The target is 2-amino-4-hydroxy-6-hydroxymethyldihydropteridine pyrophosphokinase from an unclassified Prevotella.

Target sequence: MFLLNLPKAHTVMAMKQHKLIIALGANTDAGANIDLAKIHLVKLFPGMTFSTVISTEPIGIESDDFLNCIAVGTCVHNYVQVHRALRHIEKTMGSGKGERGKGIVRIDLDILYFDDKKYHEDDWRRSYVRRLLTEIGEEALIWKP

Starting binder, the first template: MFTIKEEIKILKIIISALIFLFVLYSENMEELEELEEKGEGNEEKIEEVKEQLKILAKQIEETAESIKEKIEELKEKIKQ

Backbone model:
Amino acid sequence: MFLLNLPKAHTVMAMKQHKLIIALGANTDAGANIDLAKIHLVKLFPGMTFSTVISTEPIGIESDDFLNCIAVGTCVHNYVQVHRALRHIEKTMGSGKGERGKGIVRIDLDILYFDDKKYHEDDWRRSYVRRLLTEIGEEALIWKP
Amino acid sequence: MFTIKEEIKILKIIISALIFLFVLYSENMEELEELEEKGEGNEEKIEEVKEQLKILAKQIEETAESIKEKIEELKEKIKQ
């Protein structure tokens, strides 16, 4: 059944779409946790797509290797709401401050890009981030101020 | 082929997403009520919040349907 038969200019109805790029990382039960995070992200941000998942060496902590990927999409939520959503996912999946002191990262979710602004700019310089951005067709943003 | 334990974990994740969508919905409902109490001068913002509520309602509906479908799948697995 089609609920709205209004041939409006905004098929998705006057939605203010914010461009969103998220970095995912995990070093504990990493494949499963990345998969669970993807499910959660798609429910909160429909239409989100993901790069391949790659293995990287840990940065800033002594731990097992990480699995990383990058998600790209749009959403109608503002930056604060997205940030809170990511914190909610991390908490739900058991990421906590005590575990990070032990080098355990069940899931780490960071906003790399929202609308017209980069976040976590140190991450944008990392080769794996640039590789995954290129893979998902967002390499032009690497040079954006 | 996920185990029942793995399926329950996925179901918990979907339920967690639904809970957060309701939090956002409730916050937008409070904002709408405040804007409507103020009256004139907020018509553009009122329409914006109403559109956000429609989007959230659709997301809630779809997420709830996913939960229902997952529960039916689990019920069938347990019967076997």
């Amino acid at each position: 059944m089609f609920l709205l038969n209004l041939p409006k200019a905004h098929t998705v109805m006057a939605m203010k779409q914010h461009k969103l790029i998220i970095a995912l990382g995990a070093n504990t039960d990493a494949g499963a946790n990345i998969d669970l995070a993807k499910i959660h992200l798609v429910k909160l941000f429909p239409g989100m797509t993901f790069s391949t998942v790659i293995s990287t060496e840990p940065i800033g902590i002594e731990s097992d290797d990480f699995l990383n990927c990058i998600a790209v999409g749009t959403c109608v939520h503002n930056y604060v709401q997205v940030h809170r959503a990511l914190r909610h996912i991390e908490k739900t999946m058991g990421s906590g401050k005590g575990e990070r002191g032990k080098g355990i990262v069940r899931i780490d979710l960071d906003i790399l890009y929202f609308d017209d602004k980069k976040y976590h700019e140190d991450d944008w310089r990392r080769s794996y981030v640039r590789r995954l951005l290129t893979e998902i067709g967002e390499e032009a943003l690497i040079w954006k101020p | 082929m996920f185990t029942i334990k793995e399926e329950i974990k996925i179901l918990k994740i979907i339920i967690s997403a639904l809970i957060f969508l309701f939090v956002l919905y409730s916050e937008n409902m409070e904002e709408l009520e405040e804007l409507e109490e103020k009256g004139e001068g907020n018509e553009e913002k009122i329409e914006e919040v109403k559109e956000q509520l429609k989007i959230l309602a659709k997301q809630i509906e779809e997420t709830a349907e996913s939960i229902k479908e997952k529960i039916e799948e689990l019920k069938e697995k347990i019967k076997q």

Every structure described here, and every rise, fall or absence of change in affinity, is a computed estimate rather than a measurement.

### Variant 1: positions 48 and 62

This variant has glutamine in place of Glu48 and alanine in place of Glu62, both on the binder's second helix. In the template, Glu48 forms a salt bridge with the target's Lys16, while Glu62 has no steady contact with the target. Predicted affinity is essentially unchanged, so the template stays as it was. Gln48 has only slight contact with the target's Met13 and Met15, and Ala62 still touches nothing steadily. The salt bridge may contribute little here, although the two replacements were not separated.

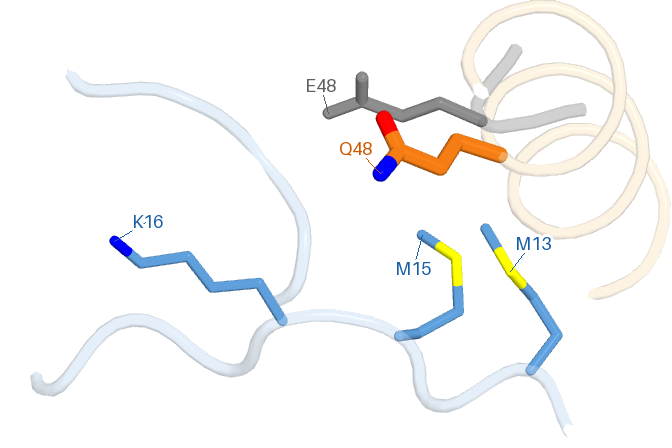
Glutamine in place of Glu48, with the old side chain in gray, the new one in orange and the target's Met13, Met15 and Lys16 in blue. Only one of the repeated predictions is pictured each time, with dashes for its possible hydrogen bonds; only those that persist from model to model count as bonds in the text.

### Variant 2: positions 52 and 55

Here methionine stands in place of Gln52 and phenylalanine in place of Ile55, on the same helix. Gln52 lightly touches the target's Val76, His77 and Gln81; Ile55 packs against its Met15 and Val76. Predicted affinity is lower, and neither replacement is kept. Met52 now packs against Met15, Val76 and His77, but Phe55 keeps only Val76. On the first helix, Ile13 gains contact with the target's Ile39, while Ser16 loses its packing on Thr92 and Ala17 its backbone hydrogen bond to His40. The larger ring at 55 may fit less well, but the pair does not show which replacement is responsible.

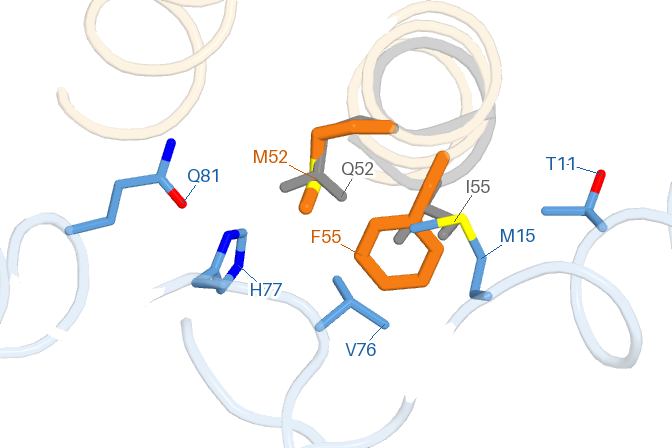
Methionine in place of Gln52 and phenylalanine in place of Ile55, near the target's Thr11, Met15, Val76, His77 and Gln81.

### Variant 3: positions 17 and 24

Two first-helix residues change: leucine in place of Ala17 and lysine in place of Leu24. Ala17 packs against the target's Lys43 and Leu44, and its backbone hydrogen-bonds to His40. Leu24 packs against His77 and Gln81. Predicted affinity is far lower, and the template is retained. The model no longer places the binder with confidence, so there are no new contacts to interpret. Leucine's extra bulk at a close-packed alanine is one plausible cause, but the lysine could equally be at fault.

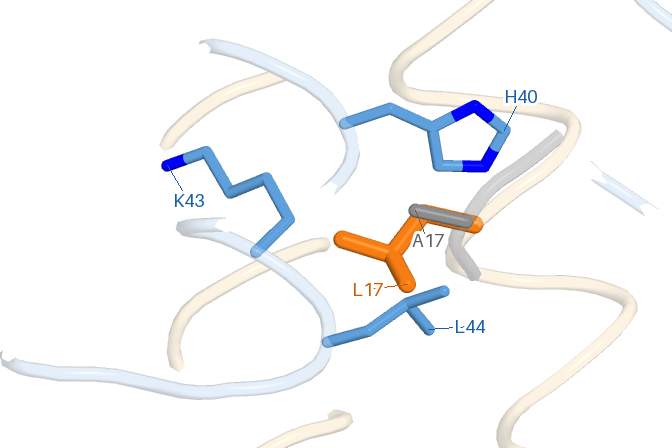
Leucine in place of Ala17, with the variant laid onto the earlier design's pose beside the target's His40, Lys43 and Leu44.

### Variant 4: positions 21, 55 and 66

This variant combines histidine in place of Leu21, tyrosine in place of Ile55 and aspartate in place of Ser66. Leu21 packs against the target's Leu44, Ile55 against its Met15 and Val76, and Ser66 hydrogen-bonds to its Lys43. Predicted affinity is far lower, and all three are dropped. Asp66 forms a salt bridge with Lys43, and Tyr55 keeps both of its predecessor's contacts. His21, however, only grazes Lys43, Leu44 and His77. Elsewhere, Ile10 loses Ile39, and Ser16 loses both its hydrogen bond to Thr92 and its packing there. Swapping a greasy leucine for a more polar histidine may contribute, though the trio leaves this open.

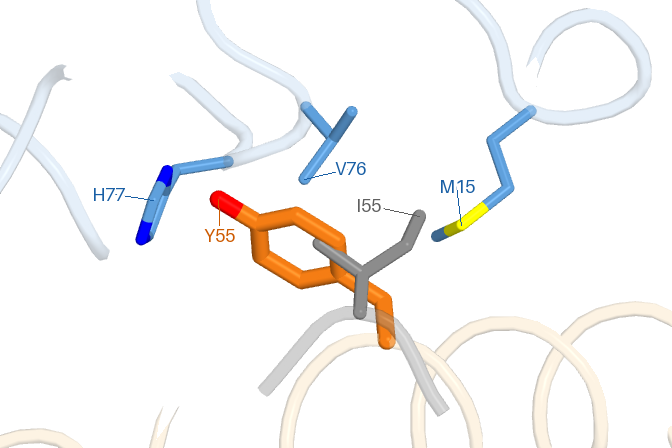
Tyrosine in place of Ile55, facing the target's Met15, Val76 and His77.

### Variant 5: positions 16, 27 and 55

Phenylalanine goes in place of both Ser16 and Glu27, and lysine in place of Ile55. Ser16 hydrogen-bonds to the target's His88 through both backbone and side chain, and its side chain also bonds to and packs on Thr92. Glu27 forms a salt bridge with Arg84, and Ile55 packs against Met15 and Val76. Predicted affinity is far lower; the template does not change. No reliable placement of the binder emerges. Each replacement exchanges polar for apolar character or the reverse, which may unsettle the interface, but their separate effects are unknown.

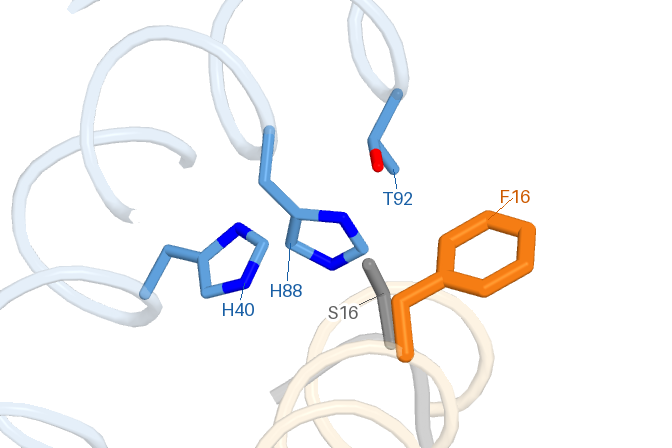
Phenylalanine in place of Ser16, with the variant laid onto the earlier design's pose near the target's His40, His88 and Thr92.

### Variant 6: position 63

A single replacement puts glutamate in place of Thr63, a second-helix residue lightly touching the target's Lys43. Predicted affinity is far lower, and the threonine stays. The binder's position becomes uncertain in the model. Charge alone would suggest attraction between glutamate and Lys43, so the contacts do not explain this result.

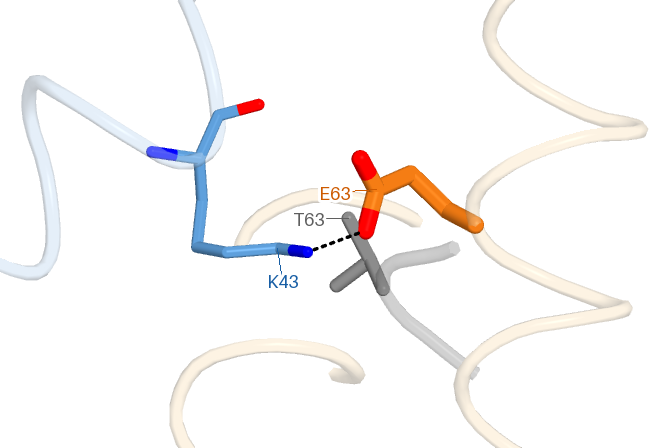
Glutamate in place of Thr63, close to the target's Lys43.

### Variant 7: positions 48, 51 and 58

Three second-helix residues change together: glutamine in place of Glu48, leucine in place of Glu51 and glutamine in place of Lys58. Glu48 holds its salt bridge with the target's Lys16, Glu51 makes slight contact with Met13, and Lys58 has no steady partner. Predicted affinity is higher, and all three replacements enter the template. Leu51 packs against Met15, Gln48 hydrogen-bonds to the backbone of Ala14, and Gln58 lightly touches Lys8. Apolar leucine against apolar methionine is a likely help, but the gain belongs to the set.

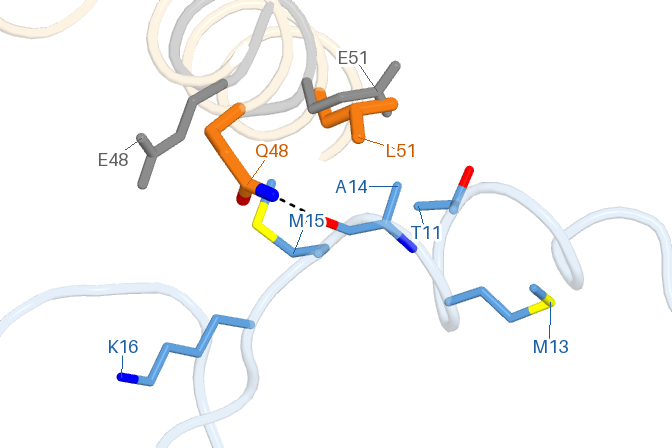
Leucine in place of Glu51 and glutamine in place of Glu48, near the target's Thr11, Met13, Ala14, Met15 and Lys16.

### Variant 8: positions 17, 52 and 58

Onto the new template go threonine in place of Ala17, glycine in place of Gln52 and tyrosine in place of Gln58. Ala17 still packs on the target's Lys43 and Leu44 and bonds to His40 through its backbone. Gln52 now packs on Met15 and Val76 and hydrogen-bonds to His77; Gln58 only skims Lys8. Predicted affinity is far lower, and the template holds. The binder settles in a different pose: Thr17 meets Pro7 and His77, with a hydrogen bond to the latter, Gly52 slightly touches Phe2, and Tyr58 finds no steady contact. Glycine has no side chain to replace glutamine's contacts, but blame cannot be divided among the three.

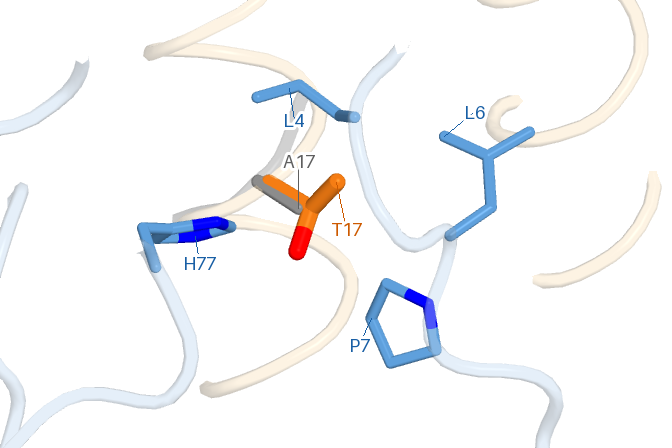
Threonine in place of Ala17, with the old binder laid onto the new pose around the target's Leu4, Leu6, Pro7 and His77.

### Variant 9: position 9

Arginine takes the place of Lys9, a first-helix residue in slight contact with the target's Leu36. Predicted affinity is about the same, and lysine remains in the template. Arg9 gains a salt bridge with Asp29 and a hydrogen bond to Asn33, yet these bring no predicted benefit. Perhaps they are offset by the cost of taking charged groups out of water.

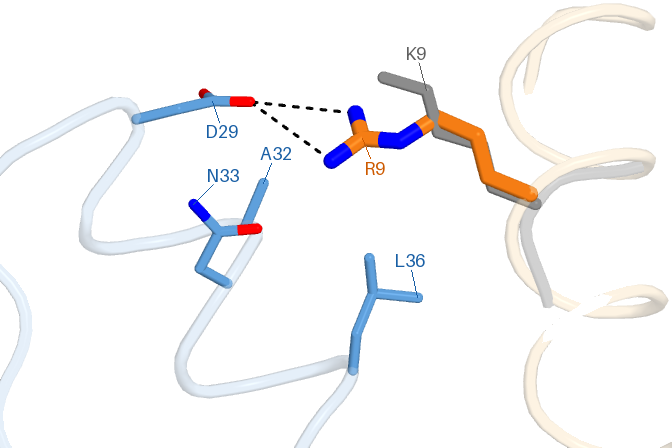
Arginine in place of Lys9, near the target's Asp29, Ala32, Asn33 and Leu36.

### Variant 10: positions 17, 27 and 59

This variant has glycine in place of Ala17, glutamine in place of Glu27 and glutamate in place of Gln59. Ala17 has its familiar contacts with the target's His40, Lys43 and Leu44, and Glu27 pairs with Arg84. The Gln59 side chain hydrogen-bonds to the backbone of Lys43 and Leu44 and packs on Pro46. Predicted affinity is far lower, so none is adopted. The pose is no longer dependable. Losing the negative charge opposite Arg84 may matter, but so may either of the other replacements.

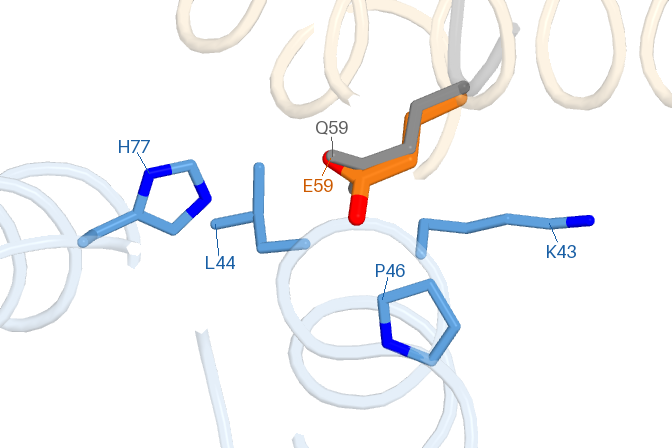
Glutamate in place of Gln59, with the variant laid onto the earlier design's pose near the target's Lys43, Leu44, Pro46 and His77.

### Variant 11: positions 16, 20 and 66

Leucine replaces both Ser16 and Phe20, and aspartate stands in place of Ser66. Ser16 is bonded to the target's His88 and Thr92; Phe20 packs across Leu44, Arg84, Ala85 and His88; Ser66 hydrogen-bonds to Lys43. Predicted affinity is far lower, and the template is unaltered. Leu16 keeps only packing on Thr92. Leu20 touches Leu44, His88 and Ile89 but gives up Arg84 and Ala85, while Asp66 makes a salt bridge with Lys43. Ala17 also loses Leu44. Leucine cannot make the side-chain hydrogen bonds of serine, a plausible part of the drop.

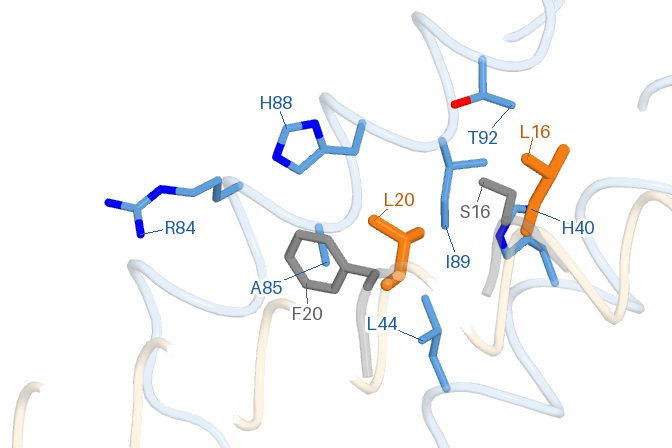
Leucine in place of Phe20 and of Ser16, among the target's His40, Leu44, Arg84, Ala85, His88, Ile89 and Thr92.

### Variant 12: position 17

Valine alone goes in place of Ala17, which packs on the target's Lys43 and Leu44 and reaches His40 through a backbone hydrogen bond. Predicted affinity is far lower, and alanine is kept. Val17 packs on His40, Lys43 and Leu44, but the backbone hydrogen bond disappears, and Gln52 on the other helix loses Val76. With only one replacement, the drop belongs to valine; its added bulk probably disturbs a tight fit.

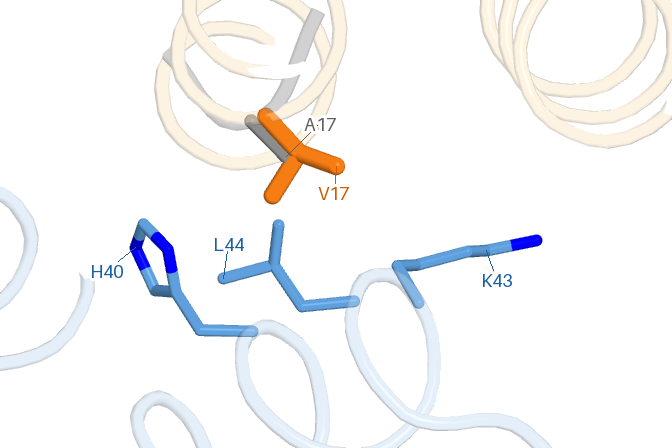
Valine in place of Ala17, against the target's His40, Lys43 and Leu44.

### Variant 13: positions 13, 20 and 59

Valine in place of Ile13, methionine in place of Phe20 and serine in place of Gln59 are tried together. Ile13 packs on the target's Leu36 and His40, Phe20 on Leu44, Arg84, Ala85 and His88, and Gln59 on Pro46 while bonding to the backbone of Lys43 and Leu44. Predicted affinity is far lower, and the template stands. Val13 adds Ile39 to its contacts, and Ser16 gains packing on and a hydrogen bond to His40. Met20 loses Arg84, however, and Ser59 merely brushes Pro46. Serine may be too short to replace glutamine, but the set cannot confirm it.

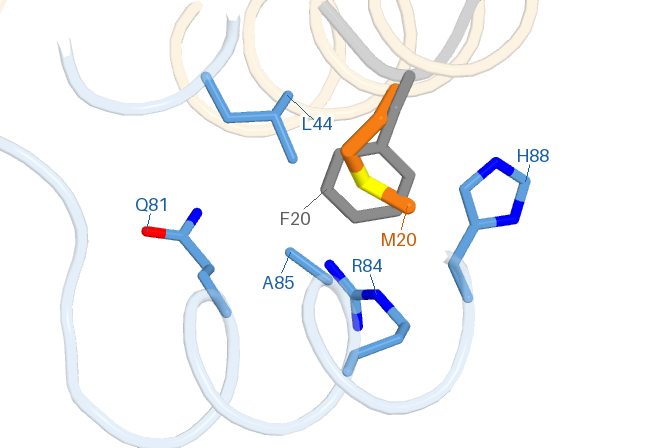
Methionine in place of Phe20, near the target's Leu44, Gln81, Arg84, Ala85 and His88.

### Variant 14: positions 14 and 59

Leucine in place of Ile14 is paired with serine in place of Gln59. Ile14 packs on the target's Lys43; Gln59 packs on Pro46 and bonds to the backbone of Lys43 and Leu44. Predicted affinity is far lower, and neither replacement is retained. The binder adopts another pose, in which Leu14 has slight contact with Val12 and Ser59 with Leu4. The short serine is again a possible weakness, not a proven one.

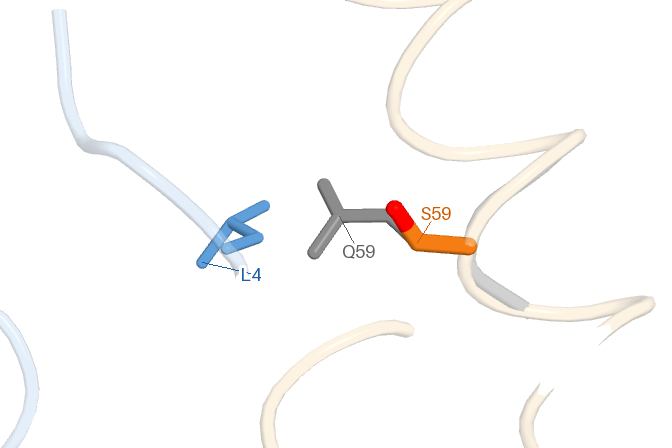
Serine in place of Gln59, with the old binder laid onto the new pose near the target's Leu4.

### Variant 15: position 13

Alanine alone replaces Ile13, which packs on the target's Leu36 and His40. Predicted affinity is lower, though the fall is not among the largest, and isoleucine stays. Ala13 still reaches both residues, but Ala17 loses its backbone hydrogen bond to His40. The smaller side chain probably buries less apolar surface.

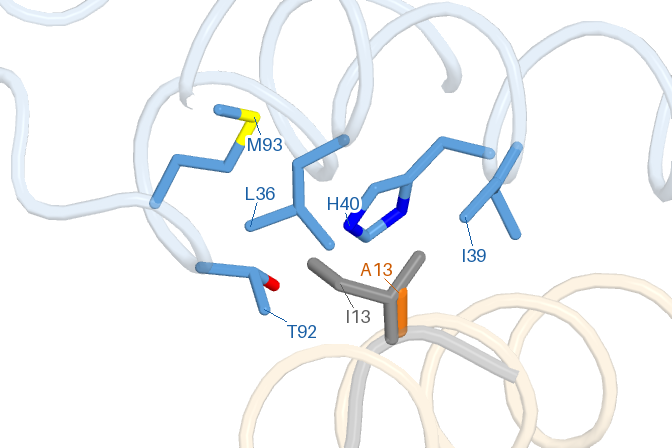
Alanine in place of Ile13, near the target's Leu36, Ile39, His40, Thr92 and Met93.

### Variant 16: positions 14 and 66

Leucine in place of Ile14 now comes with aspartate in place of Ser66. Both old residues meet the target's Lys43, Ile14 by packing and Ser66 by a hydrogen bond. Predicted affinity is higher, and both replacements join the template. Leu14 keeps its packing on Lys43, and Asp66 forms a salt bridge with it. Ile13 gains Ile39 and Met93, Glu27 gains a hydrogen bond to Gln81, and Ala17 loses Leu44. Opposite charges at Asp66 and Lys43 may help, but the two replacements share the credit.

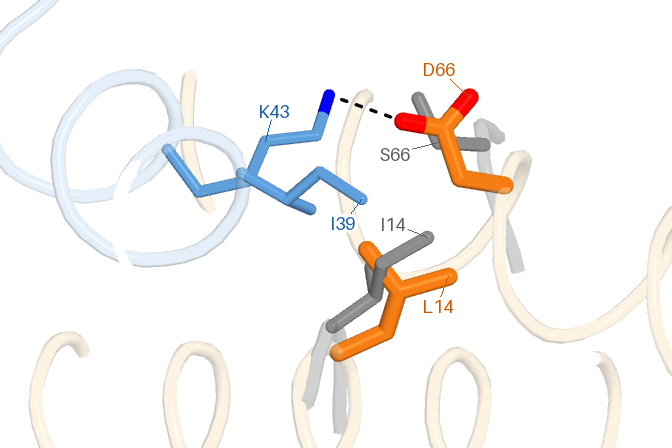
Leucine in place of Ile14 and aspartate in place of Ser66, near the target's Ile39 and Lys43.

### Variant 17: position 63

Tyrosine goes in place of Thr63, whose contact with the target's Lys43 is slight. Predicted affinity is far lower, and threonine is kept. The binder again lacks a trustworthy placement. Tyrosine's size could be a problem, but the contacts offer no firm explanation.

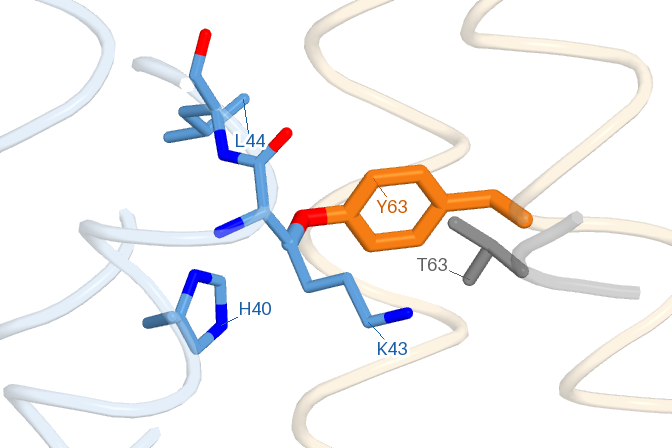
Tyrosine in place of Thr63, near the target's His40, Lys43 and Leu44.

### Variant 18: position 24

Tryptophan alone stands in place of Leu24, which packs on the target's His77 and Gln81. Predicted affinity is higher, and tryptophan enters the template. Trp24 keeps both contacts and adds Leu44, Phe45 and Ala85. Ser16 gains packing on and a hydrogen bond to His40, while Ala17 loses its backbone bond to that residue. The large aromatic side chain likely covers more of this mostly apolar patch.

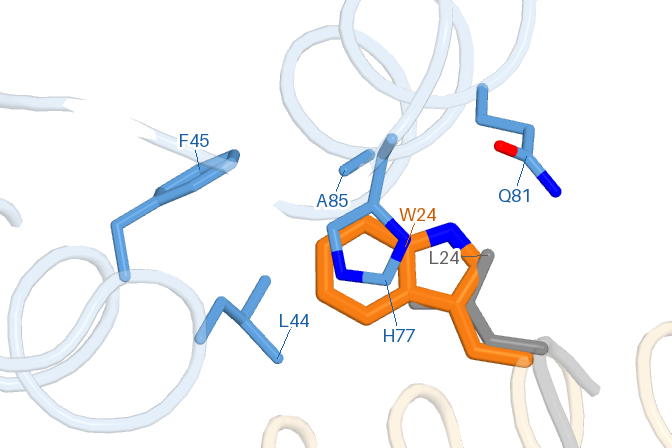
Tryptophan in place of Leu24, among the target's Leu44, Phe45, His77, Gln81 and Ala85.

### Variant 19: position 27

Aspartate replaces Glu27, which forms a salt bridge with the target's Arg84 and a hydrogen bond to its Gln81. Predicted affinity is about the same, so glutamate remains. Asp27 keeps the salt bridge but loses Gln81, and Gln59 loses its bond to the backbone of Leu44. Preserving the negative charge may be what matters most here.

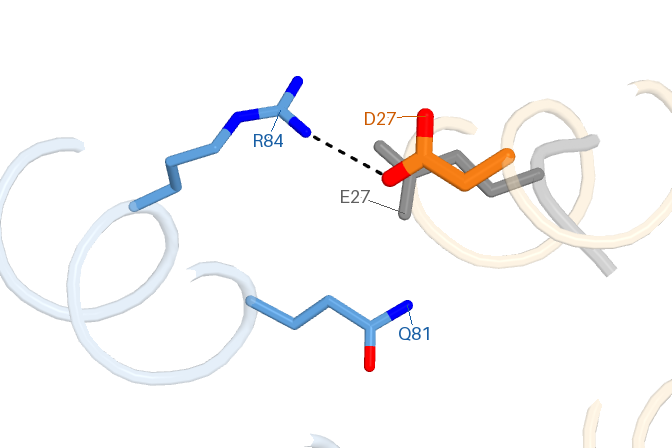
Aspartate in place of Glu27, facing the target's Gln81 and Arg84.

### What this target wants from a binder

The overall best is the template after variant 18, carrying Leu14, Trp24, Gln48, Leu51, Gln58 and Asp66. Its predicted affinity is far higher than that of the starting binder.

Final binder sequence: MFTIKEEIKILKILISALIFLFVWYSENMEELEELEEKGEGNEEKIEQVKLQLKILAQQIEETAEDIKEKIEELKEKIKQ

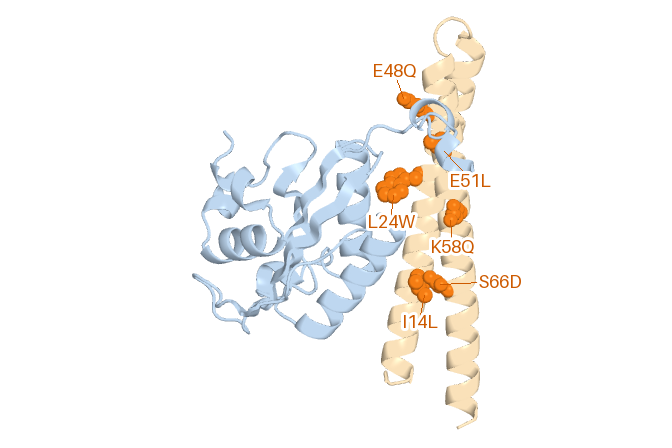
The whole final complex, with the target in pale blue, the binder in pale orange and the side chains that differ from the start as orange spheres.

The predictions favor a first helix that carries most of the interface. Position 13 wants a bulky apolar side chain near the target's Leu36 and His40, since alanine alone lowers predicted affinity. Position 17 wants alanine: valine fails alone, and leucine, threonine and glycine fail in company. Position 24 rewards a broad aromatic near Leu44, Phe45 and His77. Position 27 should stay acidic opposite Arg84. Keeping Ser16, Phe20 and Leu21 is prudent, though their replacements were never tested alone.

On the second helix, an apolar residue at 51 suits Met15, and an acid at 66 can pair with Lys43, but both gains came in sets. Gln59 is worth keeping for its bonds to the target's backbone, with similar doubt. Thr63 is best left alone: glutamate and tyrosine each fail there, for reasons the contacts do not reveal. Extra polar contacts are no guarantee of progress, as arginine at position 9 shows. Above all, the predictions advise against added bulk at position 17.